Engineer: The target is a TlpA family protein disulfide reductase from Ottowia sp.: MLPSLSFSQHDIKTWRQSSSMPPLKATDLNGREWNLADLKGQSVLLNFWATWCAPCKEEMPTLQTLHELGEADLVLLTVNVRESMPHVQRYARSTGLTLPILPDPKGVIAKAWGIVVYPSTLLIDTTGTPRQIVTGAVDWSGSEALGWLRALRQPAR

The starting antibody Fv, with heavy (HC) and light (LC) chains each numbered sequentially, is: VH: QVQLQQPGAELVKPGASVKLSCKASGYTFTDYFMHWVKQRPGRGLEWIGRIYPKLDYTAYNEKFKSKATLTVDKPSSTAYMALSSLTSADSAVYYCARQSPLLGGLLDYWGQGTTLTVSS VL: QAVVTQESALTTSPGETVTLTCRSSTGADLAGVDVNWVQEKPDHLFTGLIGGTSNRLPGVPARFSGSLIGDKAALTITGGQTEDEAIYFCALRIPPYQVFGGGTKLTVL

The predicted pose of the binder on its target:
């Protein structure tokens, strides 16, 4: 049975890493500098994607919608992996994306975070601790996803 | 095939309330912001507010916060705007308009507008 | 409050190129601001044209283009046609707001 009412399948797991959390400091396509360490007090959605990735493109409009909803105490960051800055700039202009896009043309950020499947999305709580990783496409503007994001403001269980 | 269907006219008395409707078809209603816009002669277009039907999440122009209330009925794919305590200043054409999730938030498809006349 | 300013009226002829402009009354830079354009034809018939400053909505004729020129946004109609006679509104999108200009009445004679 191939349902026509939902996105491609996704999986959500507790994020686990044997070493300390990697730093993230990068400049987005609009010249704004981001440092994950400065975002404590806010939840962070950290998404890894590429323009060749069909399920990434499937979910991207829902990430843009989430950005425009203006959910309180939420920062949305996307990392474009292993593509040139001019290419991703053209893609963002042609689609009208205005959410933050951090170029990662050499894949250094993706490697540091252990990302091997696209799309992958980290759900980072208000203490700066990644709680969960989601692989595969999600409707980020839906009630299920907002439930996950709002739970990040509560203490870890 | 995207269509936003609005009644052509409403006539109401000062002090009353009215609920304007906007029936959507040709797309997945819950996936798109719906905006409401006021047009009076010589005053251009004024943005009233918007609602995201999937979540009932609203935002309003401060000027209209005490005047307008936006709701949806998801099963009928219908957006509503209630206007309260009507005065002659509320006489206008009111549009619903859908926001593209891309294209810089363009209001891509519009209803034909409802002409509201507030007359004593 | 920022006011969005457009020409009140412009006249052109079939086959000519005409440019409509849109700016903030404060003169603020529009780089990084999405500027959207919509068309109103008679009997309150609104349609979207250009979103994100320069991106045509699918189905909009290629003669319509959007750009930035200095501190203004511009809608250019290259080789205008009689059916292009309409009122054109720009809007600055400052989420969640759509801040509309006063509209430009384009006459094609």
């Amino acid at each position: 049975m191939l349902p026509s009412l939902s996105f491609s399948q996704h999986d959500i797991k507790t994020w686990r890493q044997s070493s300390s959390m990697p730093p993230l400091k990068a400049t987005d396509l609009n010249g704004r500098e981001w440092n994950l360490a400065d975002l404590k007090g806010q939840s962070v959605l950290l998404n890894f994607w590429a323009t060749w990735c069909a399920p990434c493109k499937e979910e991207m409009p829902t990430l843009q919608t989430l950005h425009e909803l203006g959910e309180a105490d939420l920062v949305l960051l996307t990392v474009n992996v292993r593509e040139s800055m001019p290419h991703v700039q053209r893609y963002a202009r042609s689609t009208g994306l205005t959410l933050p896009i951090l170029p990662d043309p050499k894949g250094v950020i993706a490697k540091a975070w252990g990302i091997v499947v696209y799309p992958s999305t980290l759900l980072i709580d208000t203490t700066g601790t990644p709680r969960q990783i989601v692989t595969g496409a999600v409707d980020w503007s839906g009630s299920e996803a907002l439930g996950w994001l709002r739970a990040l403001r509560q203490p870890a269980r | 095939q995207v269509q936003l269907q609005q009644p052509g006219a409403e006539l109401v008395k000062p002090g009353a309330s009215v609920k304007l409707s906007c029936k959507a078809s040709g797309y997945t209603f819950t996936d798109y912001f719906m905006h409401w816009v006021k047009q009076r002669p010589g005053r251009g277009l004024e943005w009233i507010g918007r609602i995201y039907p999937k979540l009932d999440y609203t935002a309003y122009n401060e000027k209209f916060k005490s005047k307008a209330t936006l709701t949806v009925d998801k099963p009928s794919s219908t957006a509503y705007m209630a206007l309260s305590s009507l005065t002659s200043a509320d006489s206008a054409v009111y549009y619903c308009a859908r926001q593209s999730p891309l294209l810089g938030g363009l209001l891509d498809y519009w209803g034909q507008g409802t002409t509201l006349t507030v007359s004593s | 409050q920022a006011v969005v300013t457009q020409e009140s009226a412009l006249t052109t002829s079939p086959g000519e190129t005409v440019t409509l402009t849109c700016r903030s009354s404060t003169g603020a830079d529009l780089a990084g601001v999405d500027v959207n354009w919509v068309q109103e034809k008679p009997d309150h018939l609104f349609t979207g044209l250009i979103g994100g400053t320069s991106n045509r909505l699918p189905g909009v004729p290629a003669r319509f283009s959007g750009s930035l020129i200095g501190d203004k946004a511009a809608l250019t109609i290259t080789g205008g046609q009689t059916e292009d006679e309409a009122i054109y509104f720009c809007a600055l999108r400052i989420p969640p707001y759509q801040v509309f200009g006063g509209g430009t009445k384009l006459t094609v004679l």

Analyst: Every structure and binding outcome here is computed, with nothing measured.

Engineer: Evaluate HC p.Tyr52Arg, p.Leu55Tyr and p.Gly104Ala together: is the predicted binder better, worse or equivalent?

Analyst: Far worse. In the starting design's CDR-H2, Tyr52 lies against target Thr65, Leu69 and Ser141, hydrogen bonding to the serine, while Leu55 rests on target Ser143 and Leu146. Gly104 in CDR-H3 only grazes target Gly96. The variant has no reliable docked position. Putting a charge against the target's leucine may be costly, but the mutations cannot be separated.

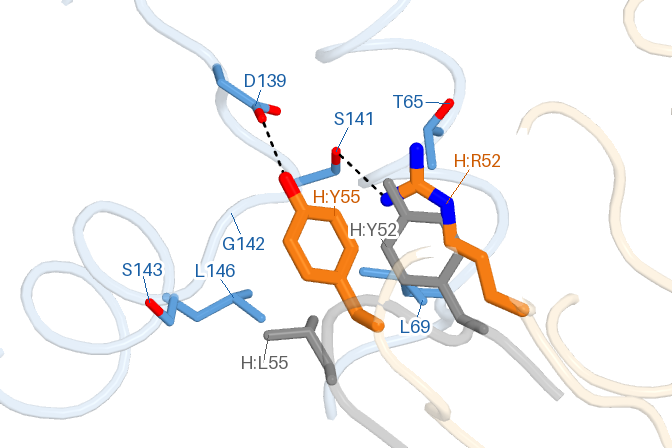
HC p.Leu55Tyr and p.Tyr52Arg near target Thr65, Leu69, Ser141 and Leu146, with old side chains gray, new ones orange and target residues blue. Each close-up shows one of several predicted models, with close polar atoms joined by dashes; the text counts only contacts that most of the models share.

Engineer: Quick sanity check on HC p.Tyr52Trp, p.Tyr57Asn and p.Pro101Thr: predicted gain, loss or wash?

Analyst: Loss. Trp52 keeps the tyrosine's packing but lacks its hydrogen bond to target Ser141. In the same loop, Asn57 gives up both packing and a backbone hydrogen bond with target Leu69. CDR-H3 position 101 makes little contact either way. Weaker CDR-H2 contacts plausibly outweigh small gains elsewhere.

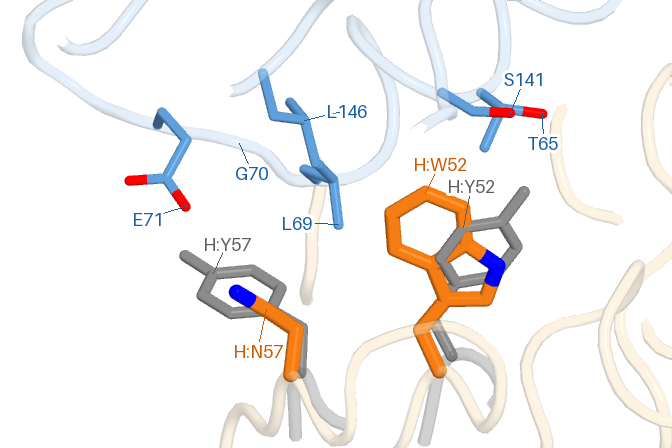
HC p.Tyr52Trp and p.Tyr57Asn beside target Thr65, Leu69, Glu71 and Ser141.

Engineer: Rate HC p.Gly104Asp with LC p.Asp34Lys and p.Asn55Ser: helps, hurts or neutral for modelled binding?

Analyst: Neutral, so the parent sequence stays. HC Asp104 adds a backbone hydrogen bond with target Gly96 and leans on target Thr98, which CDR-L1 position 34 stops brushing. Ser55 in CDR-L2 retains the hydrogen bond to the target's Arg93 backbone and adds contact with target Ser94. Extra contacts bring no net benefit here.

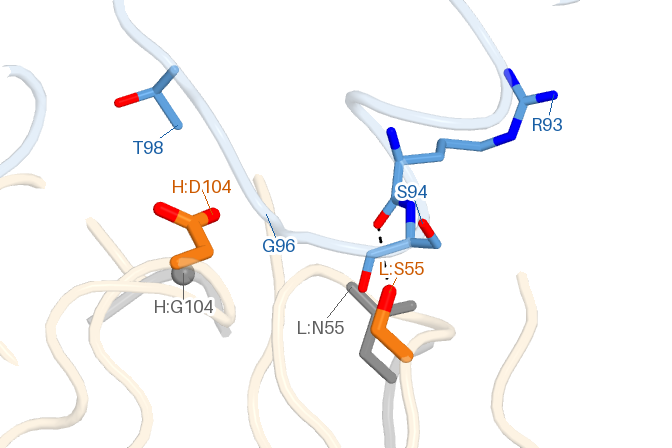
LC p.Asn55Ser and HC p.Gly104Asp with target Arg93, Ser94, Gly96 and Thr98.

Engineer: Real talk, is HC p.Asp31Lys with LC p.Leu57Ile and p.Gln98Trp bad news for predicted binding?

Analyst: No, good news: it rises, and this becomes the parent sequence. Asp31 in CDR-H1 sits near target Asp139, so replacing it may relieve repulsion, although the lysine finds no lasting partner. Neither LC position, in CDR-L2 and CDR-L3, holds a contact before or after. HC Lys54 also gains a hydrogen bond to target Ser141, and HC Tyr57 takes over from Leu55 on target Leu146. No mutation can claim the credit alone.

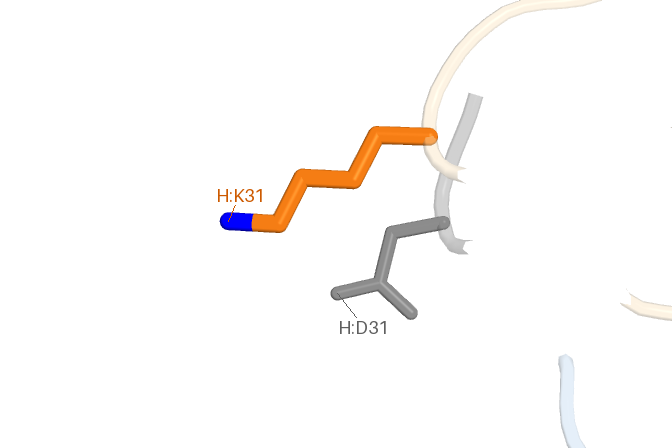
HC p.Asp31Lys, with no target residue near enough to draw.

Engineer: Evaluate LC p.Arg93Leu alone: better, worse or equivalent in the prediction?

Analyst: Far worse. This CDR-L3 arginine forms a salt bridge with target Glu68, and with leucine there is no credible docking. Leucine offers the carboxylate neither charge nor hydrogen bonds, which suggests the pairing anchors the complex.

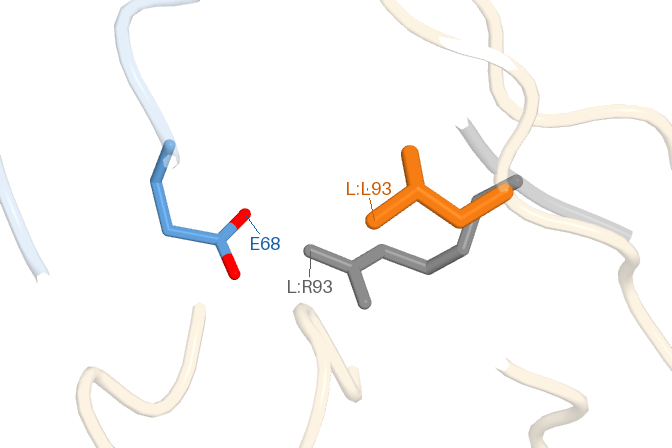
LC p.Arg93Leu, overlaid on the parent pose, beside target Glu68.

Engineer: Quick sanity check on HC p.Leu102Phe: gain, loss or wash for expected binding?

Analyst: Gain, and it joins the parent sequence. The CDR-H3 leucine merely skims target Thr95, Gly96 and Leu97, whereas phenylalanine settles against target Pro61, Gln64, Gly96 and Leu97. Neighboring HC Leu103 gains packing and a backbone hydrogen bond with target Gly96. The broad ring seems to fill the space between the target's helix and loop better, even though LC Pro95 and Pro96 lose contact.

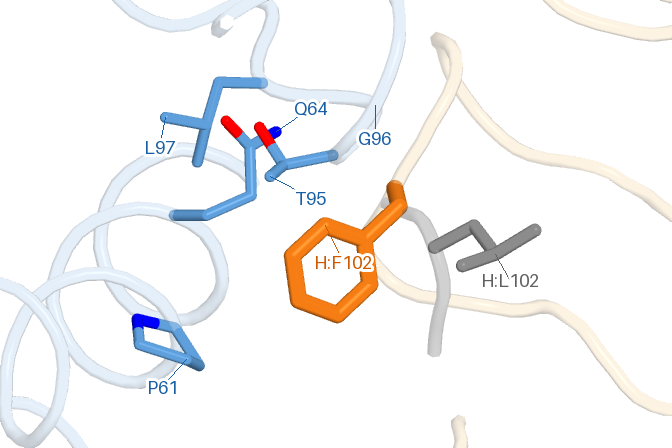
HC p.Leu102Phe among target Pro61, Gln64, Thr95, Gly96 and Leu97.

Engineer: Rate HC p.Gly105Tyr with LC p.Ala31Pro and p.Tyr97Leu: does the prediction say helps, hurts or neutral?

Analyst: Hurts, badly. Gly105 in CDR-H3 hardly meets target Glu68. The tyrosine reaches target Thr98, but HC Phe102 comes off target Gln64 and Gly96, and HC Pro101 loses its backbone hydrogen bond to that glutamine. The LC positions, in CDR-L1 and CDR-L3, make little or no contact, so I suspect the added bulk displaces CDR-H3.

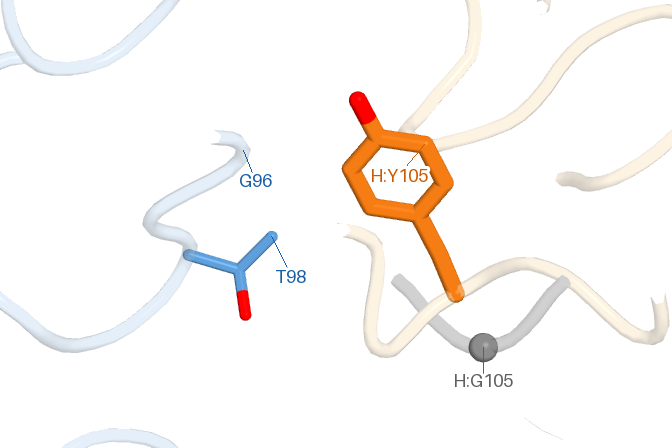
HC p.Gly105Tyr near target Gly96 and Thr98.

Engineer: Real talk, are HC p.Arg50Asn, p.Tyr52His and p.Leu103Met bad news for modelled binding?

Analyst: Yes, it suffers severely. In the parent sequence, Arg50 in CDR-H2 hydrogen bonds to the target's Leu69 backbone, Tyr52 covers target Thr65, Leu69 and Ser141, and Leu103 holds target Gly96. The variant yields no trustworthy complex, so the damage cannot be traced to any one mutation.

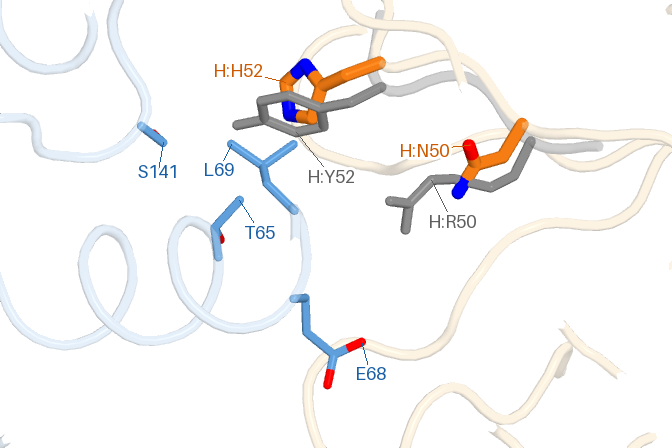
HC p.Tyr52His and p.Arg50Asn, overlaid on the parent pose, with target Thr65, Glu68, Leu69 and Ser141.

Engineer: Evaluate HC p.Leu107Lys: a better, worse or equivalent predicted binder?

Analyst: Worse. Neither residue at this CDR-H3 position engages the target. The backbones of HC Gly104 and Gly105 gain hydrogen bonds to target Glu68, while HC Pro101 loses its bond to target Gln64. Perhaps the leucine supports the loop's shape, but the contacts leave the cause unclear.

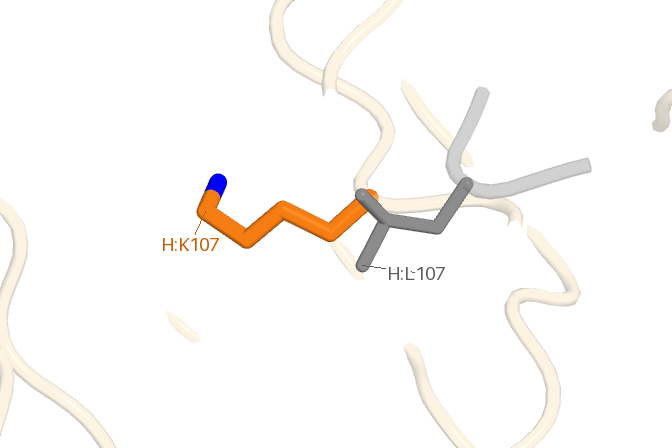
HC p.Leu107Lys, with no target residue within drawing range.

Engineer: Quick sanity check on HC p.Pro101Asn and p.Phe102His with LC p.Arg93Lys: computed gain, loss or wash?

Analyst: A large loss. HC Pro101 bonds to target Gln64 through its backbone and rests on target Thr65; asparagine does neither. The smaller, more polar His102 only grazes target Thr95 and Gly96, and HC Tyr52 leaves target Ser141. LC Lys93 preserves the salt bridge to target Glu68, so CDR-H3 is the likelier cause.

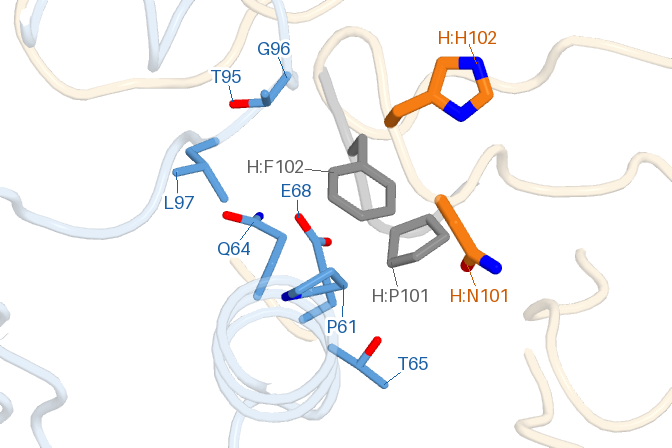
HC p.Phe102His and p.Pro101Asn near target Pro61, Gln64, Thr65 and Gly96.

Engineer: Rate HC p.Tyr57Asn, p.Pro101Asn and p.Phe102His: helps, hurts or neutral for predicted binding?

Analyst: Hurts, by a wide margin. Asn57 still meets target Leu69 but loses the tyrosine's contact with target Leu146 and hydrogen bond to target Glu71. Asn101 and His102 abandon their packing sites for target Thr95, where the histidine bonds to the backbone. This CDR-H3 pair fares poorly even with LC Arg93 intact, suggesting that a new polar contact cannot replace the rings' fit.

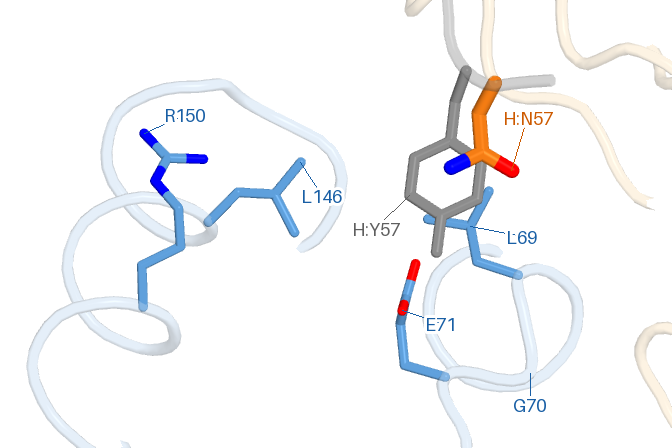
HC p.Tyr57Asn with target Leu69, Glu71 and Leu146.

Engineer: Real talk, are HC p.Tyr52Thr, p.Phe102Tyr and p.Leu103Val bad news for expected binding?

Analyst: Yes, it drops sharply, and no dependable binding mode emerges. Threonine is probably too short to span target Thr65, Leu69 and Ser141 as Tyr52 does. Tyr102 adds a hydroxyl where phenylalanine nestles by target Pro61 and Leu97, and Val103 branches beside the backbone that bonds to target Gly96. Any of these could contribute.

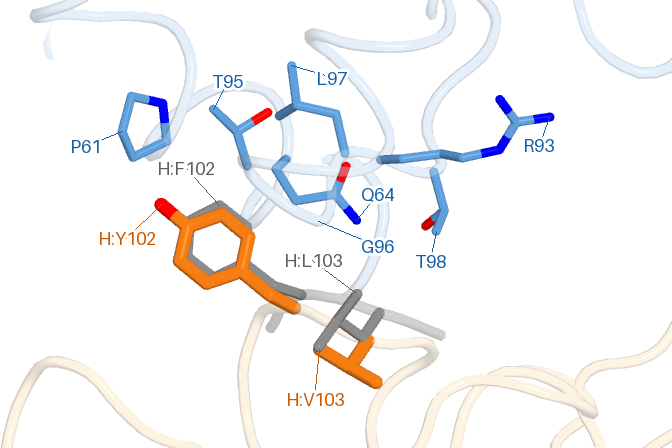
HC p.Phe102Tyr and p.Leu103Val, overlaid on the parent pose, near target Pro61, Gln64, Gly96 and Leu97.

Engineer: Evaluate HC p.Phe33Val, p.Tyr57Val and p.Gly105Arg: modelled as better, worse or equivalent?

Analyst: Far worse, with no convincing placement on the target. Phe33 in CDR-H1 normally covers target Thr65, Glu68 and Leu69, and Tyr57 spans target Leu69, Glu71 and Leu146. Valines likely leave that surface exposed, while arginine may crowd CDR-H3 where Gly105 just brushes target Glu68.

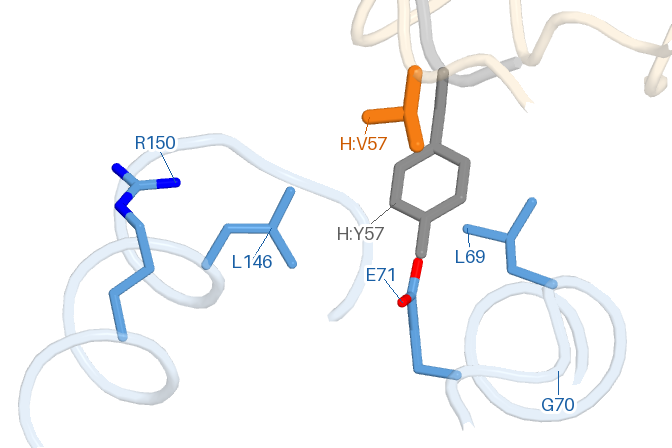
HC p.Tyr57Val beside target Leu69, Glu71 and Leu146.

Engineer: Quick sanity check on HC p.Phe33Leu, p.Lys54Arg and p.Pro101Gln: gain, loss or wash in the prediction?

Analyst: Loss. Leu33 keeps target Leu69 but lets go of Thr65 and Glu68. Gln101 scarcely reaches target Gln64, and HC Phe102 and Leu103 slip off target Gly96. Arg54 in CDR-H2 reproduces the lysine's salt bridge to target Asp139 and hydrogen bond to target Ser141, so the other mutations are more suspect.

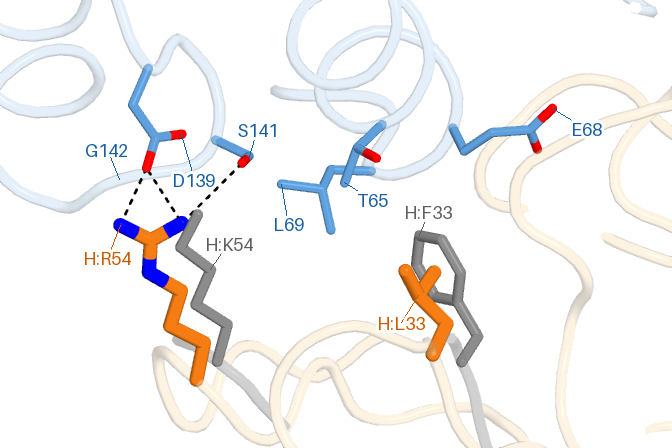
HC p.Lys54Arg and p.Phe33Leu with target Thr65, Glu68, Leu69, Asp139 and Ser141.

Engineer: Rate HC p.Gly105Tyr by itself: helps, hurts or neutral for computed binding?

Analyst: Hurts, heavily. Unlike glycine, tyrosine presses against target Gln64 and Glu68 and hydrogen bonds to the glutamine. Yet HC Phe102 loses target Gln64, Gly96 and Leu97. This mutation is damaging without any LC changes, apparently because its new contacts displace more valuable ones.

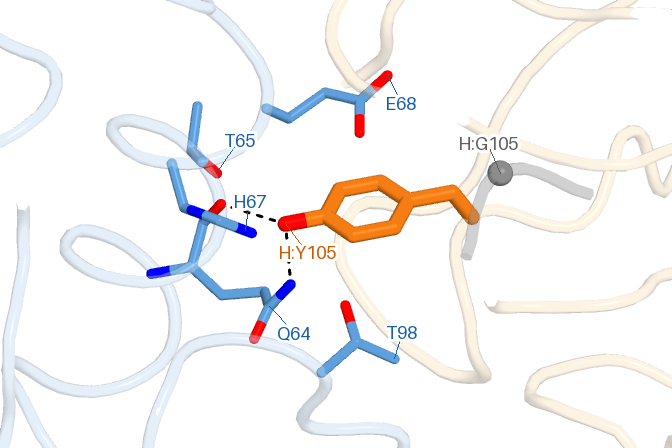
HC p.Gly105Tyr near target Gln64, Thr65, His67, Glu68 and Thr98.

Engineer: Real talk, is HC p.Arg50Gly with LC p.Ala31Pro and p.Asp34Ser bad news for predicted binding?

Analyst: No, it improves, and all three enter the parent sequence. HC Gly50 surrenders the hydrogen bond to the target's Leu69 backbone, and LC position 31 stays out of contact. LC Ser34 removes a negative charge near target Glu68. Meanwhile LC Arg93 adds a hydrogen bond to that glutamate's backbone and LC Pro96 regains target Gly70, though HC Tyr52 loses its bond to target Ser141. Less repulsion and more room may both help, but neither is isolated.

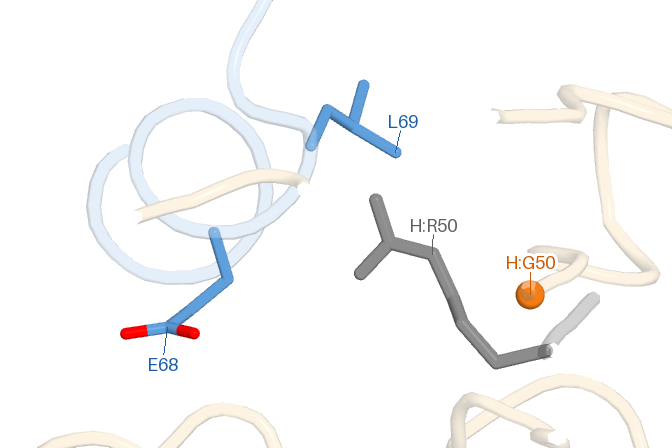
HC p.Arg50Gly next to target Glu68 and Leu69.

Engineer: Evaluate HC p.Phe33Tyr, p.Pro101Gln and p.Leu103Ile: is the expected binder better, worse or equivalent?

Analyst: Far worse. Tyr33 retains target Leu69 but not Thr65 or Glu68. Gln101 loses target Gln64 and Thr65, Ile103 loses target Gly96, and HC Phe102 is partly dislodged. Even the conservative swaps may disturb this close fit, although the proline's loss could explain much of it.

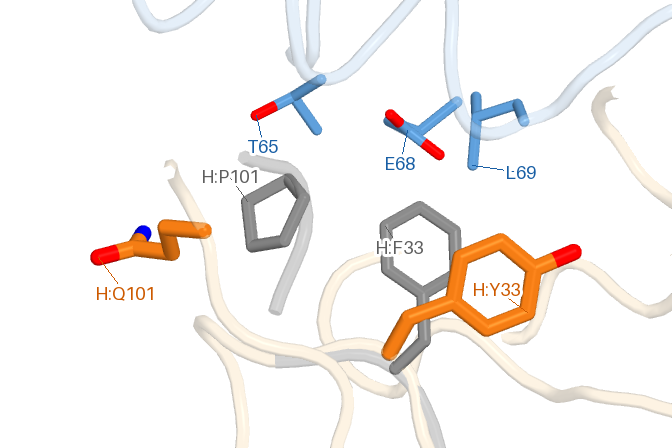
HC p.Phe33Tyr and p.Pro101Gln with target Thr65, Glu68 and Leu69.

Engineer: Which design comes out best overall?

Analyst: The one carrying HC p.Asp31Lys, p.Arg50Gly and p.Leu102Phe with LC p.Ala31Pro, p.Asp34Ser, p.Leu57Ile and p.Gln98Trp. It has a confident modelled interface and is predicted to bind far better than the start.

Its sequence is: VH: QVQLQQPGAELVKPGASVKLSCKASGYTFTKYFMHWVKQRPGRGLEWIGGIYPKLDYTAYNEKFKSKATLTVDKPSSTAYMALSSLTSADSAVYYCARQSPFLGGLLDYWGQGTTLTVSS VL: QAVVTQESALTTSPGETVTLTCRSSTGADLPGVSVNWVQEKPDHLFTGLIGGTSNRIPGVPARFSGSLIGDKAALTITGGQTEDEAIYFCALRIPPYWVFGGGTKLTVL

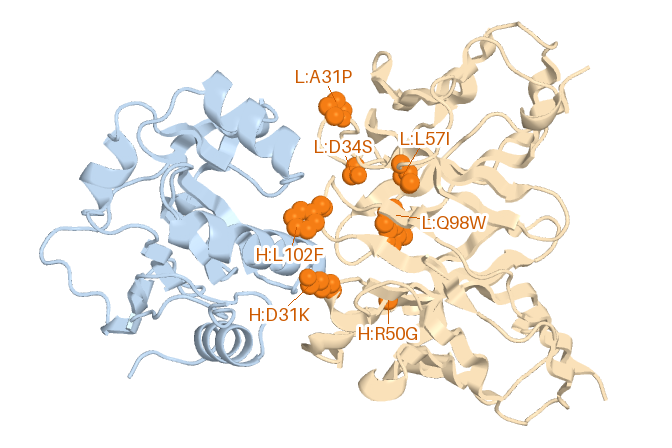
The final complex, with the target pale blue, the binder pale orange and side chains that differ from the start as orange spheres.

Engineer: What does this target want from a binder?

Analyst: The predictions favor aromatic cover for the target's Pro61 to Leu69 helix: HC Phe33, Tyr52 and Tyr57 around Leu69, and HC Phe102 between Pro61 and the Gly96 loop. HC Pro101 and Leu103 flank that ring with backbone hydrogen bonds, and HC Leu55 covers target Ser141 to Ser143. Target Glu68 wants a positive partner at LC Arg93, backed by a hydrogen bond from HC Gln99, and target Asp139 pairs with HC Lys54.

The clearest things to avoid, each seen alone, are leucine at LC 93, a bulky tyrosine at HC Gly105 and lysine at HC Leu107. On weaker evidence from combined mutations, the predictions favor keeping acidic side chains away from target Glu68 and Asp139, and preserving those aromatic rings along with HC Pro101 and Leu103.